# Mutational analysis of a minibinder against an FtsK domain-containing protein

The target was an FtsK domain-containing protein from *Amycolatopsis albispora*.

Target sequence: MVNERHEGGGIPFALPEEYYAPLELDFKADPHLLVFGGPRTGKTSVLRTVLRGIRTQYTVAEAVVIVADFRDRLRGILEPERELAFATSPDELRTVVADAVTSIRKRLGQDWHGPDLFIVVDDYDAMPPGADELQPLVDLLGYGKQIGLRFVAAGTDAMTANPIVTALREAPAVRLTGEVLPGTAPGGRPGLPAVGEAEYRGETVRVPWHQNLGEPA

Starting binder sequence: MSRRERRRRIRALLSLLGFEDEEELERVAEYGKFGESERRIKEEVKELQEEIAEGKLSQKSKFDFIFKLTVEERERLFELREEVRRGR

Computed backbone of the complex, before any changes:
């Protein structure tokens, strides 16, 4: 039996090369998502798309979100009623996640009807590598569908050293291959990386760009 | 925990529940028109109010409160808040 109460649609996040309709993230089918990319490739824009999609596809009662925002790039996107916690450092995130996991673990083997929990982490490679940083969360990732747990993390390839990323090896991944340059010259420049270009499930796609214009990388 | 940090956590929980301040939560707990089938959420609100008044509110107790509620119960709390704001 599915205990999840959300009945809304998926979150549009990317355009395929042959554009007929946006691709959607379906957290009911794939509860977790990894976003890989180098500096200034649009990782934060993908996370902003996820957060805005939660606003569109879930009522404020149906989902709560922990946001980890070490560089102040995700503040103000969510209504206060959805924002379970807003962590600004790796240590704060560890504490917030440990407490949230203690509560949501109680859903294992139970018939529950509460909100989904999204944990959305930007700059995840800032978390110390190695075992135990978010170990209580790692133990629950395989039960994400059953208990309404959704984990979304963005970072460089350095985050693959973290055990939580190893535990998510089968989760879908968005791999950003372009680079977002501040103050792009008019008319574009030859040889500039394609803004928002990514690989998803073996296909080339384009993700929306949500960065403020003129902001340094 | 400092008195300033405790106030921040209370404000964050109240915002998550849609309440403006502790007085609004208190008015909902006391004057909210809970239906007979809503005894459980009334009891949880009163327990939360007591934890706040006794200075026992923690991050863990905030999360436990949020995850104890069904989606329908959370929606009902938002409605009760609006009813109390109208001065019913």
């Amino acid at each position: 039996m599915v205990n999840e109460r959300h009945e809304g649609g998926g979150i549009p996040f990317a355009l395929p090369e042959e554009y007929y309709a946006p691709l959607e993230l379906d957290f009911k089918a794939d509860p977790h998502l990894l976003v890989f990319g180098g500096p200034r490739t649009g990782k934060t824009s993908v996370l902003r798309t996820v957060l805005r999609g939660i606003r569109t596809q879930y009522t404020v009662a149906e989902a709560v979100v922990i946001v980890a925002d070490f560089r102040d790039r995700l503040r103000g996107i969510l209504e206060p009623e959805r924002e379970l916690a807003f962590a600004t450092s790796p240590d704060e995130l560890r504490t917030v996640v440990a407490d949230a996991v203690t509560s949501i673990r109680k859903r294992l083997g139970q018939d529950w009807h509460g909100p989904d929990l999204f944990i959305v982490v930007d700059d995840y490679d800032a978390m110390p590598p190695g075992a135990d940083e978010l170990q209580p969360l790692v133990d629950l990732l395989g039960y994400g569908k059953q208990i309404g747990l959704r984990f979304v993390a963005a970072g460089t390839d350095a985050m693959t050293a973290n055990p939580i990323v190893t535990a998510l090896r089968e989760a879908p991944a968005v791999r950003l291959t372009g680079e977002v340059l501040p103050g792009t010259a008019p008319g574009g420049r030859p040889g500039l990386p394609a803004v928002g270009e990514a690989e998803y499930r073996g296909e080339t796609v384009r993700v929306p760009w949500h960065q403020n214009l003129g902001e340094p990388a | 925990m400092s008195r300033r940090e405790r106030r921040r956590r209370i404000r964050a929980l109240l915002s998550l529940l849609g309440f403006e301040d502790e007085e609004e939560l208190e008015r909902v707990a006391e004057y909210g028109k809970f239906g007979e089938s809503e005894r459980r959420i009334k009891e949880e609100v009163k327990e939360l109010q007591e934890e706040i008044a006794e200075g026992k509110l923690s991050q863990k107790s905030k999360f436990d409160f949020i995850f104890k509620l069904t989606v329908e119960e959370r929606e009902r709390l938002f409605e009760l808040r609006e009813e109390v704001r109208r001065g019913r």

Every structure and binding outcome described here came from computation, not experiment.

## 1. Leu16→Ser, Gln59→Arg and Lys60→Arg

Relative to the starting design, these mutations made a much poorer predicted binder. Originally, Leu16 in binder helix 1 lay against target Arg82, Glu83 and Leu84, loop residue Gln59 hydrogen-bonded to target Asp99, and Lys60 in helix 4 touched target Thr102. The variant could not be placed reliably, leaving the cause unresolved.

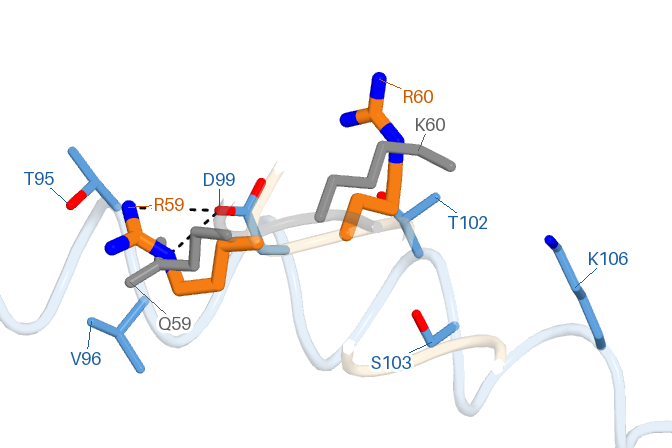
Gln59→Arg and Lys60→Arg near target Asp99 and Thr102, with old side chains gray, new ones orange and target residues blue. In every panel, a dashed line is a polar contact in that particular model; a bond that most other predictions lack is treated as absent in the text.

## 2. Gly18→Phe, Lys60→Ala, Glu72→Asp and Glu82→Arg

According to the prediction, this design held the target about as well as the starting binder, which was retained. Phe18, in a loop, reached target Pro80 and Glu81, and Ala60 removed a positive charge near target Lys106. In helix 5, Asp72 lost the salt bridge to target Arg5, while position 82 remained out of contact. Gains and losses may have cancelled.

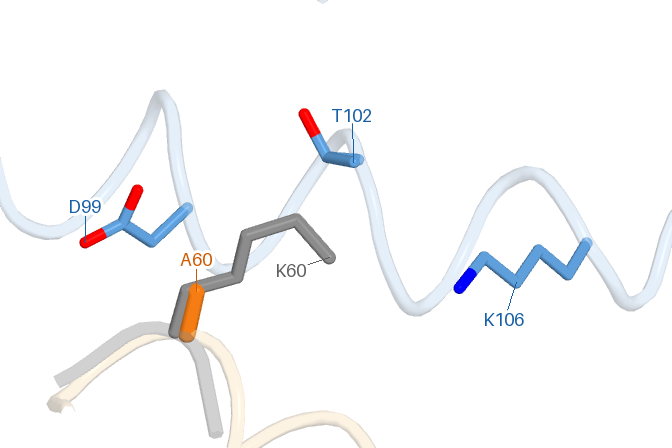
Lys60→Ala beside target Asp99, Thr102 and Lys106.

## 3. Gly18→Phe, Glu38→Asp, Gln49→Leu and Glu72→Asp

Predicted affinity for this variant fell sharply. Phe18 again met target Pro80 and Glu81, Asp72 kept the salt bridge, and both helix 3 mutations lay off the interface. Binder Leu16 and Ile66 left target Leu84, but they had also done so in design 2, so the contacts did not explain the drop.

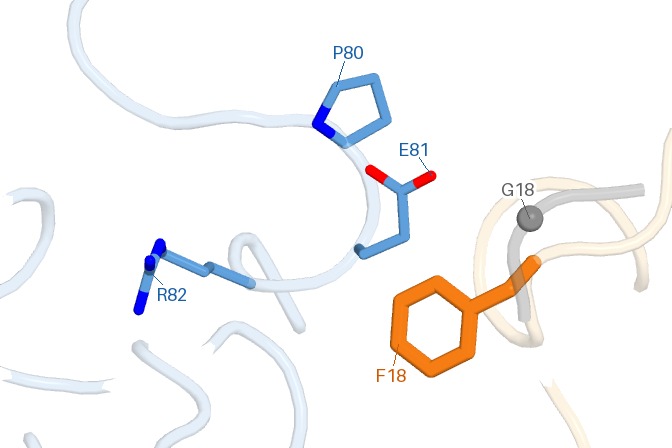
Gly18→Phe beside target Pro80, Glu81 and Arg82.

## 4. Phe63→Leu

The predicted outcome for Phe63→Leu, compared with the starting binder, was a loss. From helix 4, the aromatic ring had covered target Leu84, Val96, Asp99 and Ala100. Leucine no longer reached Val96, suggesting that this largely hydrophobic patch needed the bigger side chain.

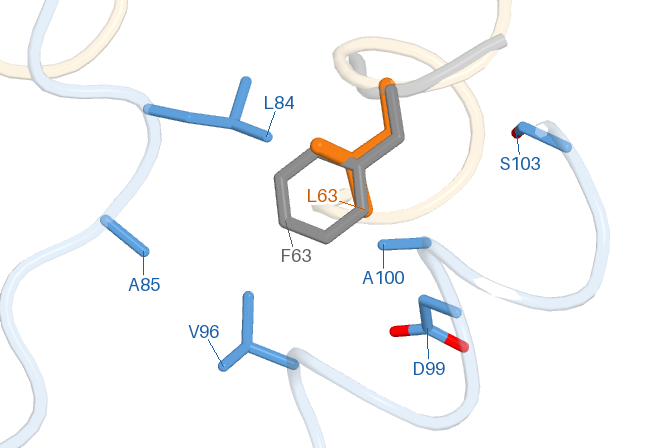
Phe63→Leu among target Leu84, Val96, Asp99 and Ala100.

## 5. Gln59→Trp, Lys60→Arg and Glu72→Arg

With these mutations, affinity was expected to fall steeply. No dependable complex emerged. Tryptophan might have crowded the space beside target Val96, and Arg72 would have replaced an attraction to target Arg5 with repulsion, but neither effect was isolated.

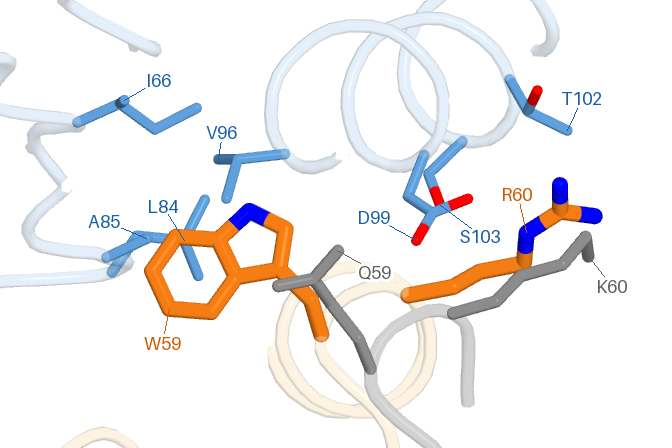
Gln59→Trp and Lys60→Arg, overlaid on the earlier design's pose, near target Val96, Asp99 and Thr102.

## 6. Gln59→Met

Owing to Gln59→Met, the modelled complex weakened. Glutamine had rested on target Val96 and hydrogen-bonded to Asp99, whereas methionine only grazed target Leu84, Ala85 and Asp99. Losing a polar partner for the carboxylate probably contributed.

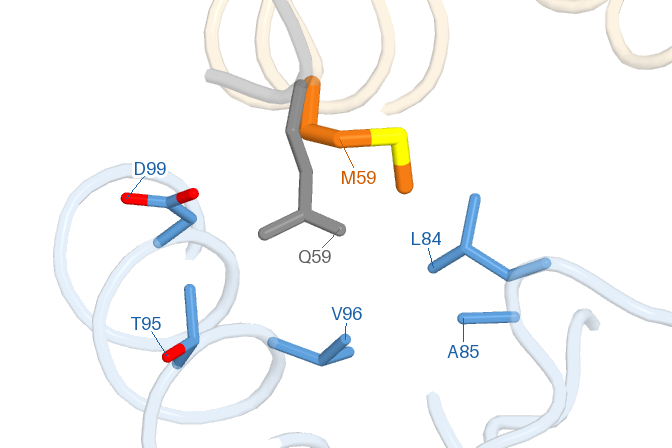
Gln59→Met near target Leu84, Val96 and Asp99.

## 7. Gln59→Leu

Relative to the starting design, Gln59→Leu made a poorer predicted binder. Leucine lay against target Asp99 but could not hydrogen-bond to it, and the contact with target Val96 disappeared. As with methionine, a nonpolar side chain appeared ill suited to this acidic neighbor.

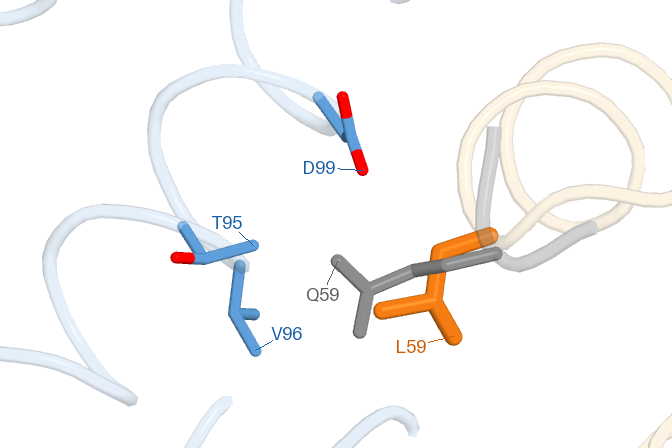
Gln59→Leu beside target Thr95, Val96 and Asp99.

## 8. Gly18→Asn, Lys62→Asn, Phe63→His and Arg74→Gln

The prediction made this design far worse at holding the target, and its placement was uncertain. Binder Lys62 (helix 4) had hydrogen-bonded to the backbone of target Leu84, and Arg74 (helix 5) to that of target Val60, Ala61 and Glu81. Shortening both while making position 63 more polar plausibly removed several anchors together.

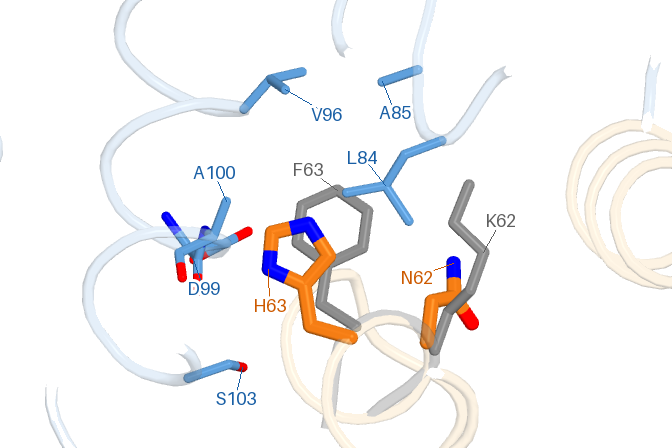
Phe63→His and Lys62→Asn, overlaid on the earlier design's pose, near target Leu84, Val96 and Ala100.

## 9. Glu47→Lys, Gln59→Arg, Lys60→Arg and Ile66→Ala

Predicted affinity went up, and this variant became the best design so far. Arg59 formed a salt bridge with target Asp99 and touched Thr95, while Arg60 lay across target Asp99 and Thr102. Ala66 in helix 4 gave up most of the packing on target Leu84, and Lys47 in helix 3 made no lasting contact. Charge pairing may have helped, but both arginines had also been present in design 1, so their value seemed to depend on the accompanying mutations.

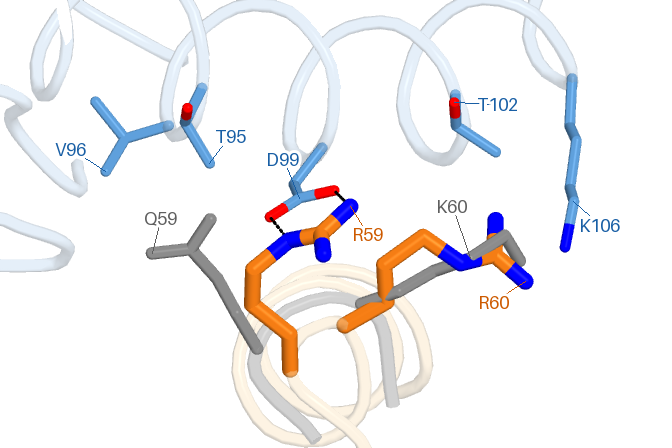
Gln59→Arg and Lys60→Arg beside target Thr95, Asp99 and Thr102.

## 10. Phe67→Gln

Against design 9, the computed outcome for Phe67→Gln was a heavy loss. This helix 4 ring had sat among target Val64, Leu84, Ser103, Pro115 and Leu117. Glutamine instead hydrogen-bonded to target Arg107 and touched Trp112, which apparently could not compensate for vacating a hydrophobic pocket.

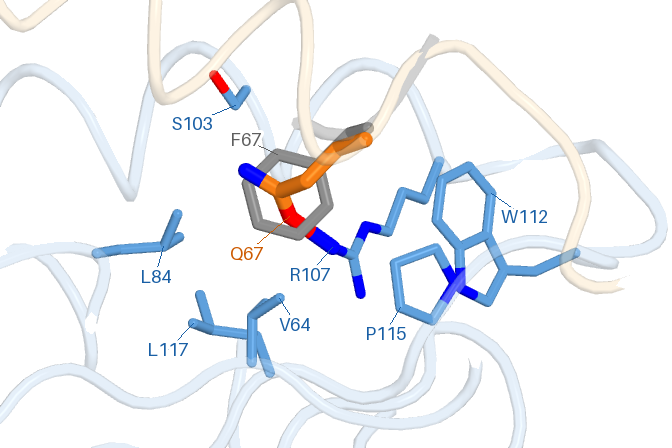
Phe67→Gln among target Val64, Leu84, Arg107, Trp112 and Leu117.

## 11. Phe63→Leu, Leu69→Phe, Glu72→Asp and Arg74→Ala

A binder carrying these mutations was expected to lose much of its affinity, and no reliable arrangement was found. Phe63→Leu had already been unfavorable alone, and Ala74 could not reproduce arginine's hydrogen bonds to the target backbone. Binder Leu69, in a loop, and Glu72 had made little or no contact in design 9.

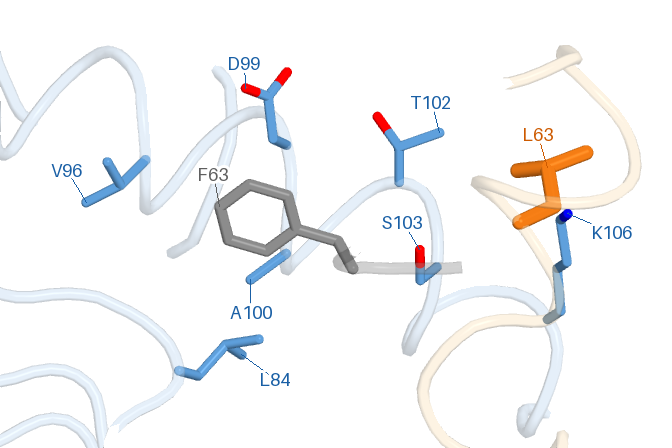
Phe63→Leu, overlaid on the earlier design's pose, near target Leu84, Val96 and Ala100.

## 12. Ser15→Asp, Ala66→Gly and Phe67→Tyr

These mutations greatly weakened the modelled complex. Tyr67 touched target Ser103, Arg107 and Leu117 but lost Val64, Leu84 and Pro115, perhaps because its hydroxyl fitted the pocket poorly. Gly66 may also have destabilized helix 4, and Asp15 in helix 1 brought a negative charge near target Glu81.

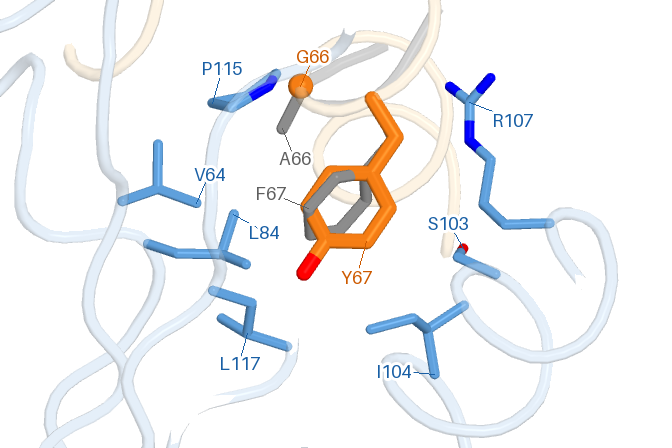
Phe67→Tyr and Ala66→Gly near target Leu84, Ser103, Arg107 and Leu117.

## 13. Leu17→Arg, Arg59→Lys, Val71→Leu and Glu75→Leu

Relative to the best design so far, this was a far poorer predicted binder, with no trustworthy placement. Val71 in helix 5 had fitted against target Arg5, Ala61, Glu62 and Gly114, with a backbone hydrogen bond to His113. Leucine may have been too bulky there, although the other mutations also altered residues near target Glu81, Asp99 and Ala61.

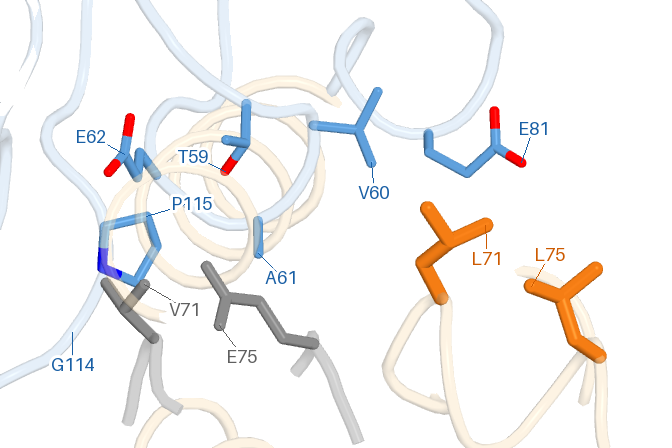
Val71→Leu and Glu75→Leu, overlaid on the earlier design's pose, near target Ala61, Glu62 and Gly114.

## 14. Arg60→Leu

According to the prediction, Arg60→Leu made the binder worse at holding the target. Leucine kept the contacts with target Asp99 and Thr102 and added Ser103. However, binder Arg59 shifted toward target Thr95 and Val96, and binder Leu16 left target Leu84. The cost may therefore have been indirect.

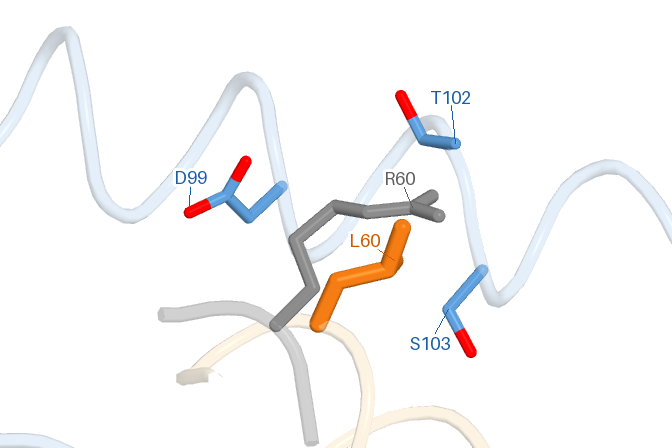
Arg60→Leu beside target Asp99, Thr102 and Ser103.

## 15. Glu22→Val

Predicted affinity for the Glu22→Val variant rose, making it the best design so far. Neither side chain at this helix 2 position touched the target consistently, so the contacts offered no explanation.

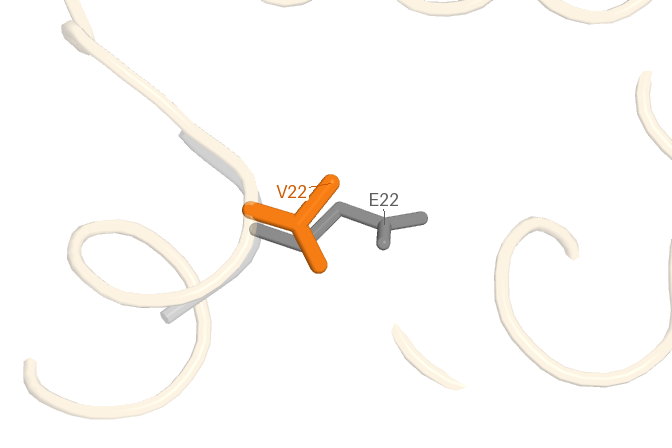
Glu22→Val, with no target residue close enough to be drawn.

## 16. Ser58→Thr, Phe67→Leu and Lys68→Ser

Compared with design 15, the predicted outcome was a loss. Leu67 retained target Ser103 and Leu117 and gained Ile104, but no longer reached Val64, Leu84 or Pro115. Binder positions 58 and 68 stayed out of contact, so incomplete filling of the pocket was the likeliest cause.

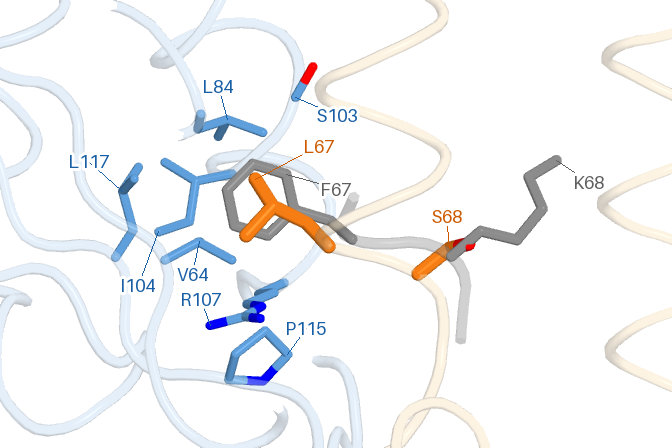
Phe67→Leu and Lys68→Ser near target Val64, Leu84, Ile104 and Leu117.

## 17. Leu16→Ser, Gln49→Leu and Glu83→Arg

With these mutations, affinity was expected to rise above that of design 15, and all were kept. Ser16 touched target Leu84 as leucine had, while Leu49 (helix 3) and Arg83 (helix 5) lay off the interface, leaving the gain unexplained. Ser16 and Leu49 had appeared in designs 1 and 3, respectively, showing that a poor combination need not rule out its individual mutations.

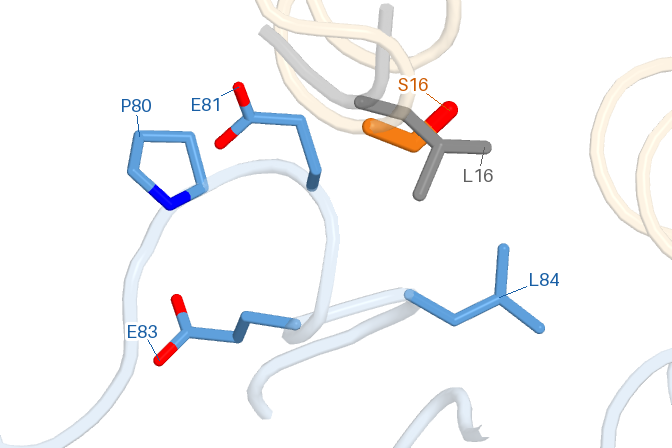
Leu16→Ser beside target Pro80, Glu81, Glu83 and Leu84.

## The best design and the target's preferences

Design 17 was the best overall, with a confidently modelled interface and far stronger predicted binding than the starting design. It carried Leu16→Ser, Glu22→Val, Glu47→Lys, Gln49→Leu, Gln59→Arg, Lys60→Arg, Ile66→Ala and Glu83→Arg.

Final sequence: MSRRERRRRIRALLSSLGFEDVEELERVAEYGKFGESERRIKEEVKKLLEEIAEGKLSRRSKFDFAFKLTVEERERLFELRERVRRGR

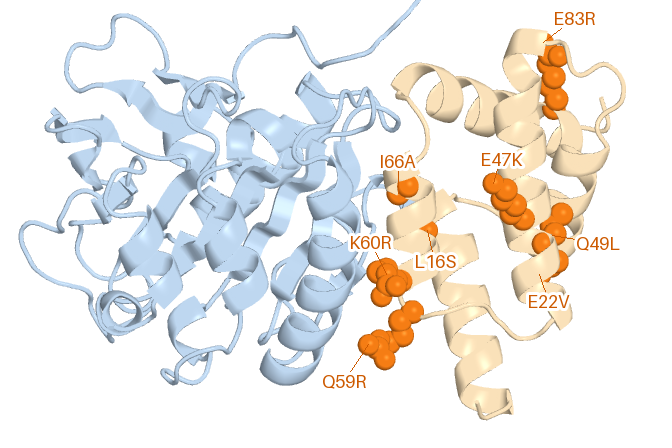
The final complex, with the target pale blue, the binder pale orange and side chains that differ from the start shown as orange spheres.

The predictions favored phenylalanine at binder positions 63 and 67, covering the hydrophobic surface formed by target Val64, Leu84, Val96, Ala100 and Leu117. Beside target Asp99, they favored a hydrogen-bond donor at position 59, with arginine at both 59 and 60 in the best design.

On less direct evidence, they favored retaining binder Lys62 and Arg74, whose long side chains reached the target backbone, and a compact Val71 beside target His113 and Gly114. Binder Asp64, paired with target Lys106, and Phe78, against target Val60, Ala61 and Glu81, also supported the interface but were never varied.

The mutations to avoid, according to the predictions, were smaller or more polar replacements for either helix 4 phenylalanine, nonpolar residues at position 59, and leucine at position 60.